# Minibinder design against a nucleotide-diphospho-sugar transferase domain

The target is a nucleotide-diphospho-sugar transferase domain-containing protein from Rhizobium radiobacter.

Target sequence: MLWLDTDAVVHDLSVPVTRFFVGEEVFIYASDNPYWRSPFNAGVFICKGILALELMLEWAALYRPDQWEKHGEQWRCRDARWAGPAYEQGSFVINILPKYSQSVLFKQLPWQVLQSPFPLDNSFTLHFAERFKANIGVYCAAFPQTRLAREE

Starting binder: SEEEIEEIEEYRAEFLELILIALRWFRRVVRRFRRRIRRARRSSSSSSSRRIRRIRRRLRRFKEQFSEFMAELLEAYFEIQEELEELEEQ

Modelled complex:
Amino acid sequence: MLWLDTDAVVHDLSVPVTRFFVGEEVFIYASDNPYWRSPFNAGVFICKGILALELMLEWAALYRPDQWEKHGEQWRCRDARWAGPAYEQGSFVINILPKYSQSVLFKQLPWQVLQSPFPLDNSFTLHFAERFKANIGVYCAAFPQTRLAREE
Amino acid sequence: SEEEIEEIEEYRAEFLELILIALRWFRRVVRRFRRRIRRARRSSSSSSSRRIRRIRRRLRRFKEQFSEFMAELLEAYFEIQEELEELEEQ
Repeated sequence: MLWLDTDAVVHDLSVPVTRFFVGEEVFIYASDNPYWRSPFNAGVFICKGILALELMLEWAALYRPDQWEKHGEQWRCRDARWAGPAYEQGSFVINILPKYSQSVLFKQLPWQVLQSPFPLDNSFTLHFAERFKANIGVYCAAFPQTRLAREE
Repeated sequence: SEEEIEEIEEYRAEFLELILIALRWFRRVVRRFRRRIRRARRSSSSSSSRRIRRIRRRLRRFKEQFSEFMAELLEAYFEIQEELEELEEQ
């Protein structure tokens, strides 16, 4: 399974997702691009099998509804820390990664592969998070067919 | 600590790589828009003037957005350098 946030895209359609599983890996992720200083970004990850399902259930169980309030039509976190322990990314980094970071079941790829906000030669997916979202339209105009080249 | 300094130096190097990649991306986009303008000029159709103006507006918006974005990247880069200098003085 390949998970993509709405501001992430597949850049290299020639690469099958199964190519990333060369051993016992069940969960494949990448560090964030250097702007955010994080060992994980939840916008893109690749996973398989029953162990990955169990992992995602453990991650979902970390959700704390008492940390979220509705302000008009938007939800806000009482813990205002960016990507902090109440956010899905922060909860993963604090509670999940320490358990599994040395495991053969987890594989961290370079940010350039999954989380780059700009297309690179080794980019499989791109993630236009936050201030990079303006790049989506420019990217689509600049790369209309080269990386969507099923017919090329 | 020595370990903290080394970690921040590595982070600074990765951040600099991000800045260089962003600059390369800027050049590629500008070059592609300029190519599109040249092709539109060769067309000599009655609609080519409107097409060229549209492409130029998009390029101008991109340059403005990129300038603001680069300022944010440079500001963040200098914050990393300040953090490193503070640790090296301890």

All structures and changes in binding described here are computational predictions rather than experimental observations.

## Along the binder's two helices

Glu7→Asp vs. the starting design, our initial template: equivalent in predicted binding. Neither side chain makes a lasting contact with the target from this spot early in helix 1, so shortening the acid has little to disturb.

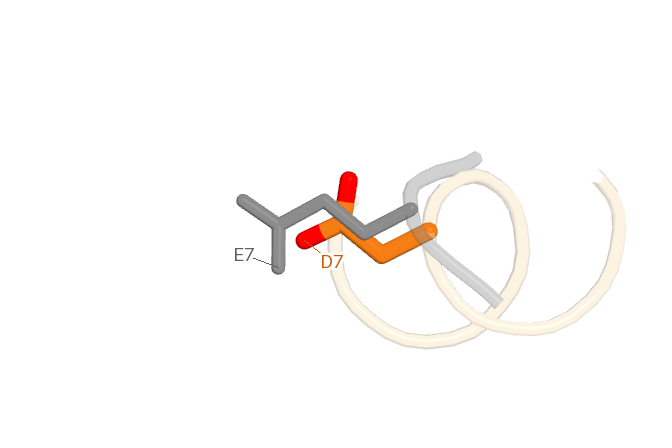
Glu7→Asp, with no target residue near enough to draw; close-ups show the old side chain in gray, the new in orange and target residues in blue. Each close-up shows one of several predicted models, with close polar atoms joined by dashes; some don't hold up in repeat predictions, and the text doesn't count them.

The Phe69→Met variant's modelled grip on the target is tighter than before, and it becomes the template. From helix 2, methionine meets the target's Phe118 and Phe132 just as phenylalanine did, while the binder's Leu73 now reaches Phe132 too. A flexible hydrophobic chain may fit between these rings more easily than another rigid ring.

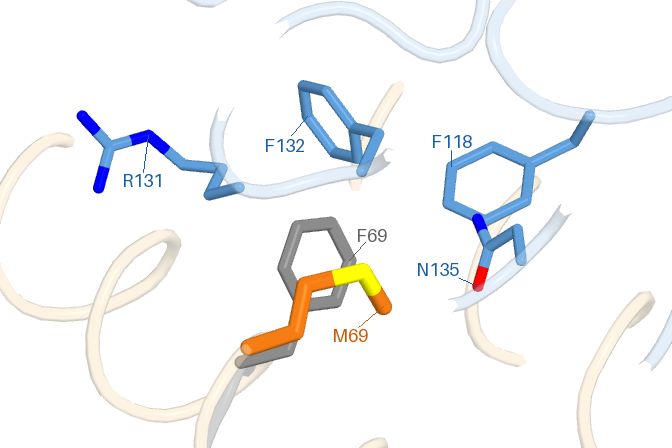
Phe69→Met with the target's Phe118, Arg131, Phe132 and Asn135.

Against the template, Ala22→Pro is predicted to make a much poorer binder. Ala22 rests on the target's Phe118, and the variant yields no reliable bound structure. Proline lacks the amide hydrogen needed for helical hydrogen bonding, so it probably distorts helix 1 right at the interface.

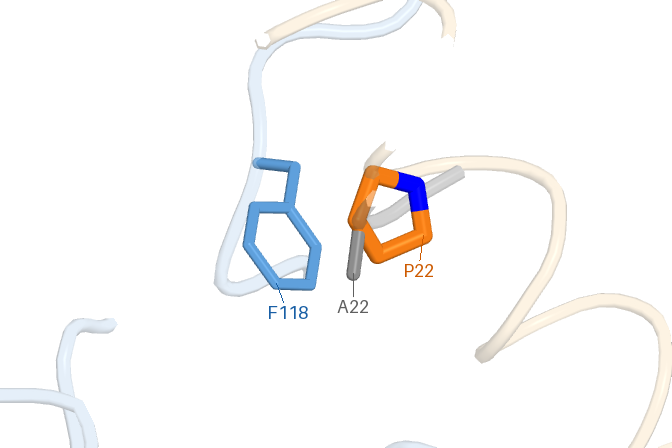
Ala22→Pro beside the target's Phe118.

Tyr11→His is neutral for predicted binding, so tyrosine stays. Histidine keeps the hydrogen bond to the backbone of the target's Pro34 and the packing against its Arg37. It gives up packing on Pro34, and the binder's Glu83 loses its salt bridge to Arg37, apparently at little cost.

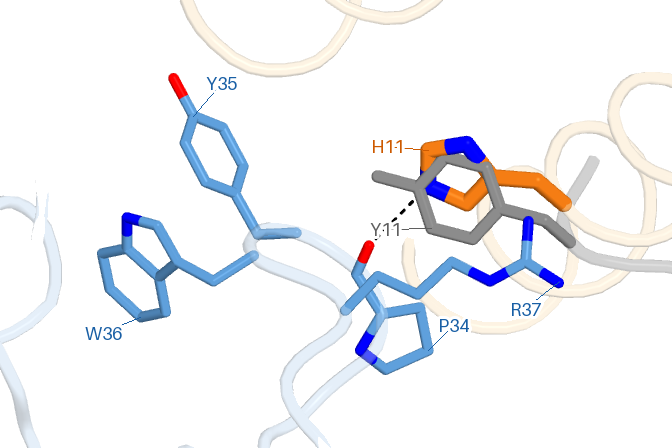
Tyr11→His with the target's Pro34, Tyr35, Trp36 and Arg37.

Arg28→Lys vs. the template: no real difference in computed binding. The helix 1 arginine only grazes the target's Pro119 and Phe143, and lysine loses even that. Such marginal contact seems to contribute little, and the template stands.

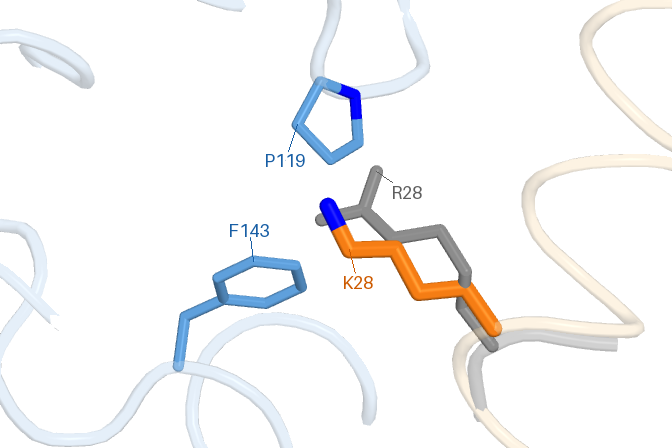
Arg28→Lys near the target's Pro119 and Phe143.

## Around the target's Pro34 and Phe118 loops

The Glu14→Asp/Ile21→Ala variant's expected grip is no tighter or looser than before, and it is set aside. Within helix 1, Asp14 still touches the target's Pro34, while Ala21 keeps the target's Phe118 and Leu120 but no longer reaches Trp111. The binder's Glu17 gains a hydrogen bond to the target's Gln112, and its Glu72 stops packing against the target's Arg131. Gains and losses may simply cancel.

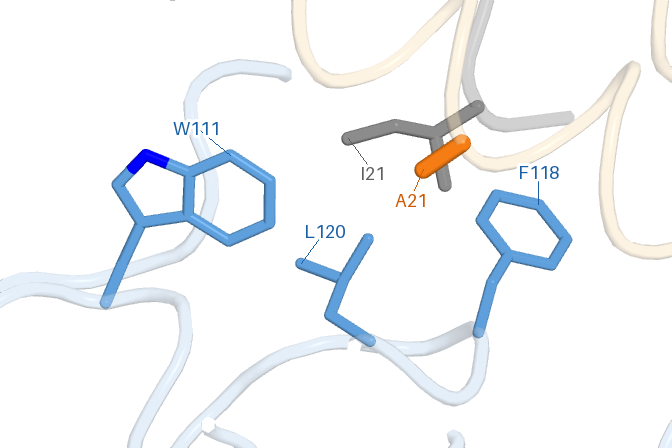
Ile21→Ala with the target's Trp111, Phe118 and Leu120.

Against the template, Ile8→Leu/Phe15→Leu/Ala22→Val/Arg36→Gln is predicted to bind far more poorly, with no dependable placement on the target. In the template, the binder's Ile8 and Arg36 only brush the target's Arg37 and Ala141, respectively, whereas Phe15 lies against the target's Pro34 and Tyr35, and Ala22 against Phe118. Valine is bulkier than alanine and less suited to helices, making it a suspect, but this candidate cannot separate the four substitutions.

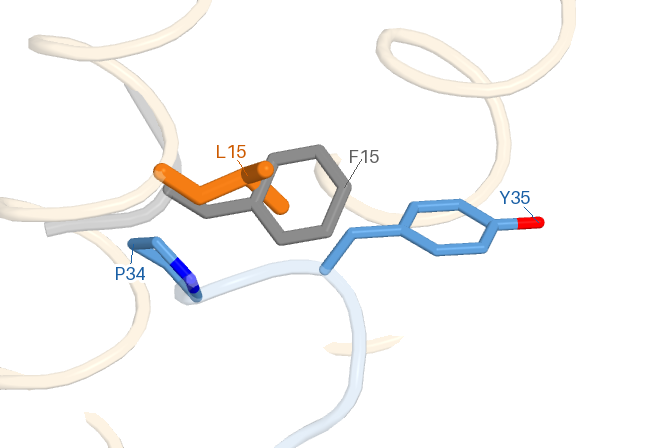
Phe15→Leu beside the target's Pro34 and Tyr35.

Tyr11→Trp/Glu14→Asp/Arg28→Glu/Met70→Gln is favorable for predicted binding, and all four carry forward. Trp11 retains the hydrogen bond to the target's Pro34 backbone and the contact with Arg37, though it no longer packs on Pro34; Asp14 still does. Glu28 just skims the target's Phe143, and position 70 in helix 2 has no stable contact either way.

Elsewhere, the binder's Phe33 settles onto the target's Ala141, while Glu72 loses packing with the target's Arg131 and Glu83 its salt bridge to Arg37. These contacts do not clearly explain the gain, and no single substitution can claim it.

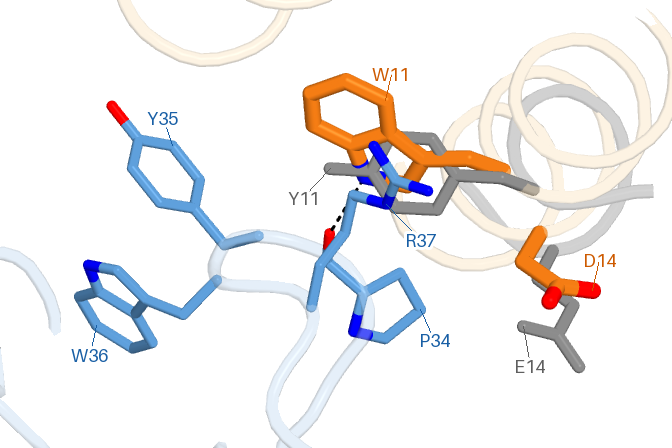
Tyr11→Trp and Glu14→Asp with the target's Pro34, Tyr35, Trp36 and Arg37.

## The target's Ala134 to Phe143 stretch and neighboring loops

Gln65→Phe vs. the template: weaker predicted binding, so glutamine stays. Gln65 in helix 2 hardly touches the target's Ala134 and Val138, whereas phenylalanine packs against Ala134 and Asn135. However, the binder's Leu73 loses the target's Phe132, and Ala76 loses the target's Tyr35. The ring may shift helix 2, buying local contact at the expense of packing farther along.

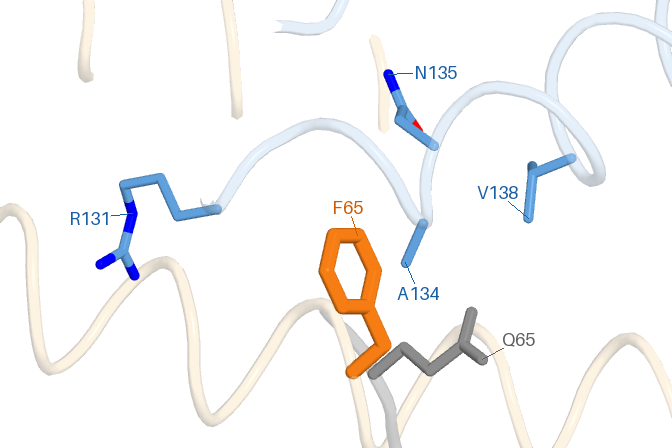
Gln65→Phe with the target's Arg131, Ala134, Asn135 and Val138.

The Leu18→Val/Ala22→Leu/Trp25→His/Arg58→Asp variant's modelled grip is far looser than before, and no credible complex emerges. In the template, Leu18 spans the target's Pro34, Trp111, Pro117 and Phe118, while Ala22 and Trp25 also meet Phe118. Arg58 in helix 2 only grazes the target's Ala141. Changing size or polarity at three neighboring positions on helix 1 plausibly spoils the hydrophobic face, though the blame cannot be divided.

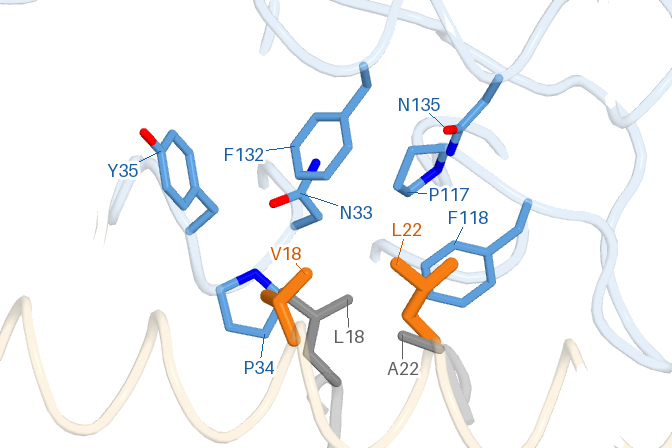
Leu18→Val and Ala22→Leu with the target's Asn33, Pro34, Tyr35, Pro117, Phe118, Phe132 and Asn135.

Against the template, Trp25→Lys is predicted to leave a much worse binder, again without a trustworthy bound structure. Tryptophan sits among the target's Phe118, Pro119, Val138, Tyr139 and Phe143. Lysine removes the ring and puts a charge in this largely nonpolar pocket, which likely explains the loss.

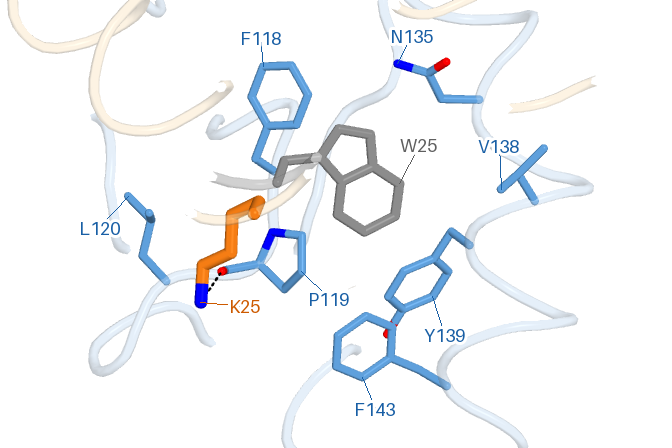
Trp25→Lys with the target's Phe118, Pro119, Leu120, Asn135, Val138, Tyr139 and Phe143.

Glu28→Arg/Phe33→Leu/Arg58→Lys/Leu73→Ile is unfavorable for predicted binding and is dropped. Arg28 packs more fully against the target's Phe143, but Leu33 makes only slight contact with the target's Ala141, where phenylalanine packed. Lys58 remains marginal, and Ile73 keeps the target's Tyr35 and Phe132. Thinner packing, the restored positive charge or isoleucine's branching could each matter; the contacts do not settle it.

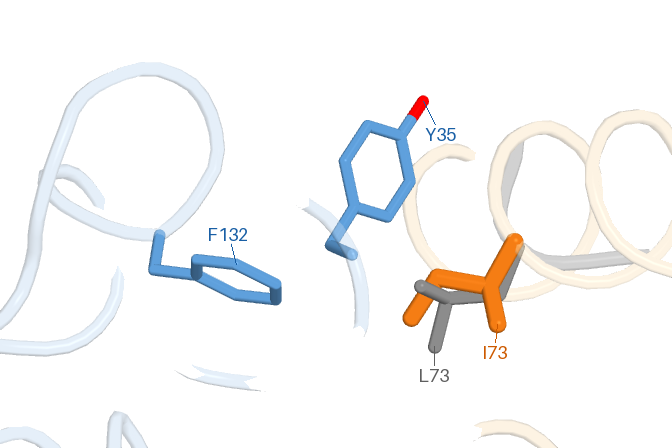
Leu73→Ile with the target's Tyr35 and Phe132.

Trp25→Phe vs. the template: stronger predicted binding, making this the new template. Phenylalanine keeps the target's Phe118, Pro119, Tyr139 and Phe143, and trades Val138 for Asn135. Taken with the lysine result, this suggests that the pocket suits a nonpolar ring and that a smaller one than tryptophan's seats better.

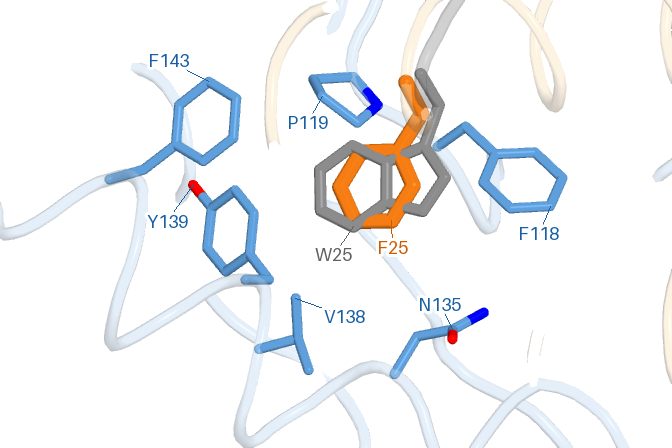
Trp25→Phe with the target's Phe118, Pro119, Asn135, Val138, Tyr139 and Phe143.

## The flanks of the central patch

The Phe15→Leu variant's computed grip is about the same as before, so Phe15 remains. Leucine holds on to the target's Pro34 but loses Tyr35, and the binder's Glu72 regains packing with the target's Arg131. This tolerance suggests that Leu15 was not the main problem in the earlier candidate that also carried Val22.

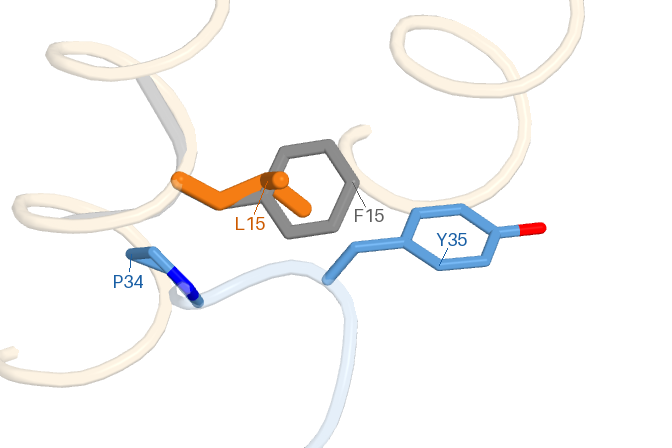
Phe15→Leu next to the target's Pro34 and Tyr35.

Against the template, Glu17→Leu/Ala22→Trp/Glu28→Trp/Arg36→Trp is predicted to be a far poorer binder, with no convincing bound arrangement. In the template, Glu17 lightly touches the target's Trp111 and Gln112, Glu28 leans on its Phe143, and Arg36 hydrogen-bonds to its Ala141 backbone. Tryptophan at 22 probably crowds the target's Phe118. Every candidate replacing Ala22 fares badly, although only proline is tested alone.

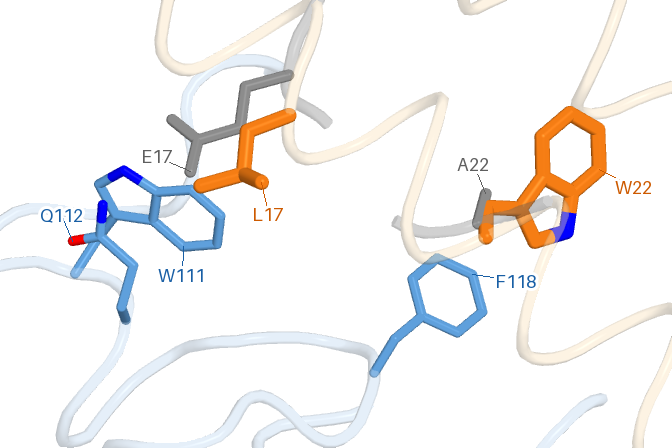
Ala22→Trp and Glu17→Leu with the target's Trp111, Gln112 and Phe118.

Phe33→Leu/Arg36→Gln is favorable for modelled binding, and the pair joins the template. Late in helix 1, Leu33 preserves packing with the target's Ala141 and Ala142, and Gln36 preserves the hydrogen bond to the Ala141 backbone. The binder's Arg58 now packs on Ala141, while Val29 loses the target's Val138. Smaller side chains may let this end settle better. Each substitution appeared earlier in a losing combination, a reminder that a group's result is no verdict on its members.

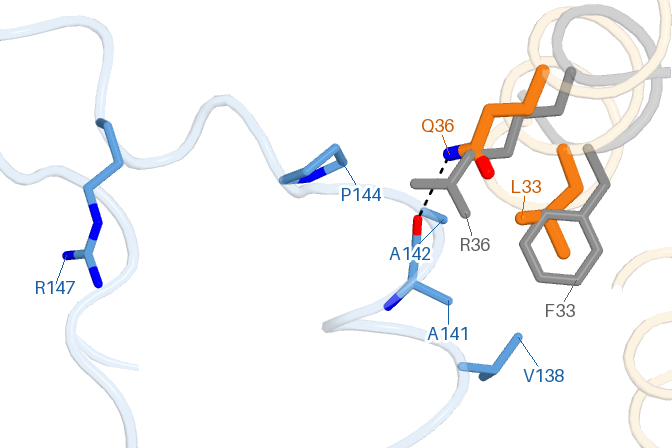
Phe33→Leu and Arg36→Gln with the target's Val138, Ala141, Ala142, Pro144 and Arg147.

Ala76→Val vs. the template: equivalent in predicted binding, so alanine stays. Valine turns a glancing contact between helix 2 and the target's Tyr35 into real packing, but this extra contact brings no clear benefit.

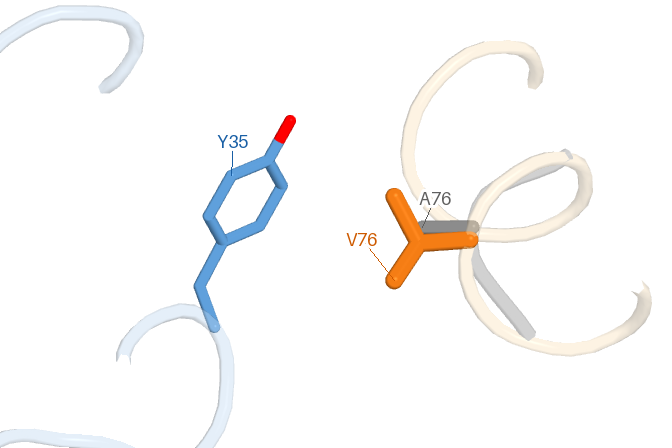
Ala76→Val beside the target's Tyr35.

## What the target wants from a binder

The best design carries Tyr11→Trp/Glu14→Asp/Trp25→Phe/Arg28→Glu/Phe33→Leu/Arg36→Gln/Phe69→Met/Met70→Gln. It is predicted to bind far better than the starting design, with a confidently modelled interface.

Final binder: SEEEIEEIEEWRADFLELILIALRFFREVVRRLRRQIRRARRSSSSSSSRRIRRIRRRLRRFKEQFSEMQAELLEAYFEIQEELEELEEQ

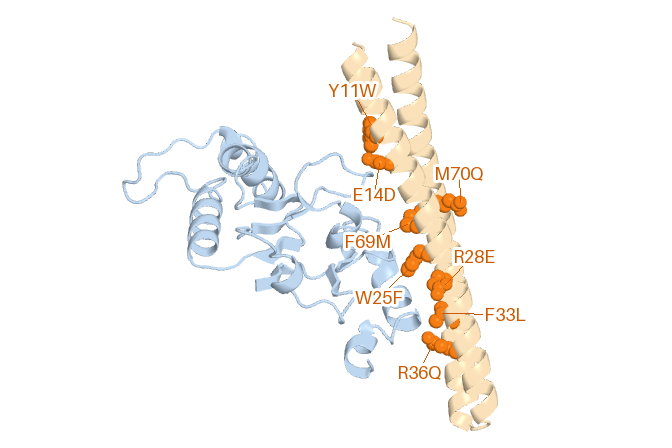
The final complex, with the target in pale blue, the binder in pale orange and side chains that differ from the start as orange spheres.

The predictions favor a closely fitted hydrophobic face around the target's Phe118, formed by the binder's Leu18, Ile21, Ala22, Phe25 and Met69. The clearest preferences are for phenylalanine over tryptophan at 25 and flexible methionine over phenylalanine at 69. Position 22 appears to need alanine's small size, and leucine is the safest choice at 18, while 21 seems more forgiving.

On one flank, the models accept tyrosine, histidine or tryptophan at 11, each hydrogen-bonding to the target's Pro34 backbone, and phenylalanine or leucine at 15. The binder's Leu73 bridges the target's Tyr35 and Phe132. On the other flank, they favor Leu33 paired with Gln36 against the target's Ala141 and Ala142, with the binder's Phe62 on the target's Val138. Polar contacts border the final interface: the binder's Arg24 and Glu72 form salt bridges with the target's Asp121 and Arg131, respectively, and Arg58 hydrogen-bonds to the target's Gly137 backbone. None of these is tested in isolation.

The predictions argue against proline at 22 and probably any added bulk there, lysine's charge at 25, and phenylalanine at 65. Extra contact alone, as at 65 and 76, does not improve modelled binding; the fit of the side chains already in the central patch appears to matter more.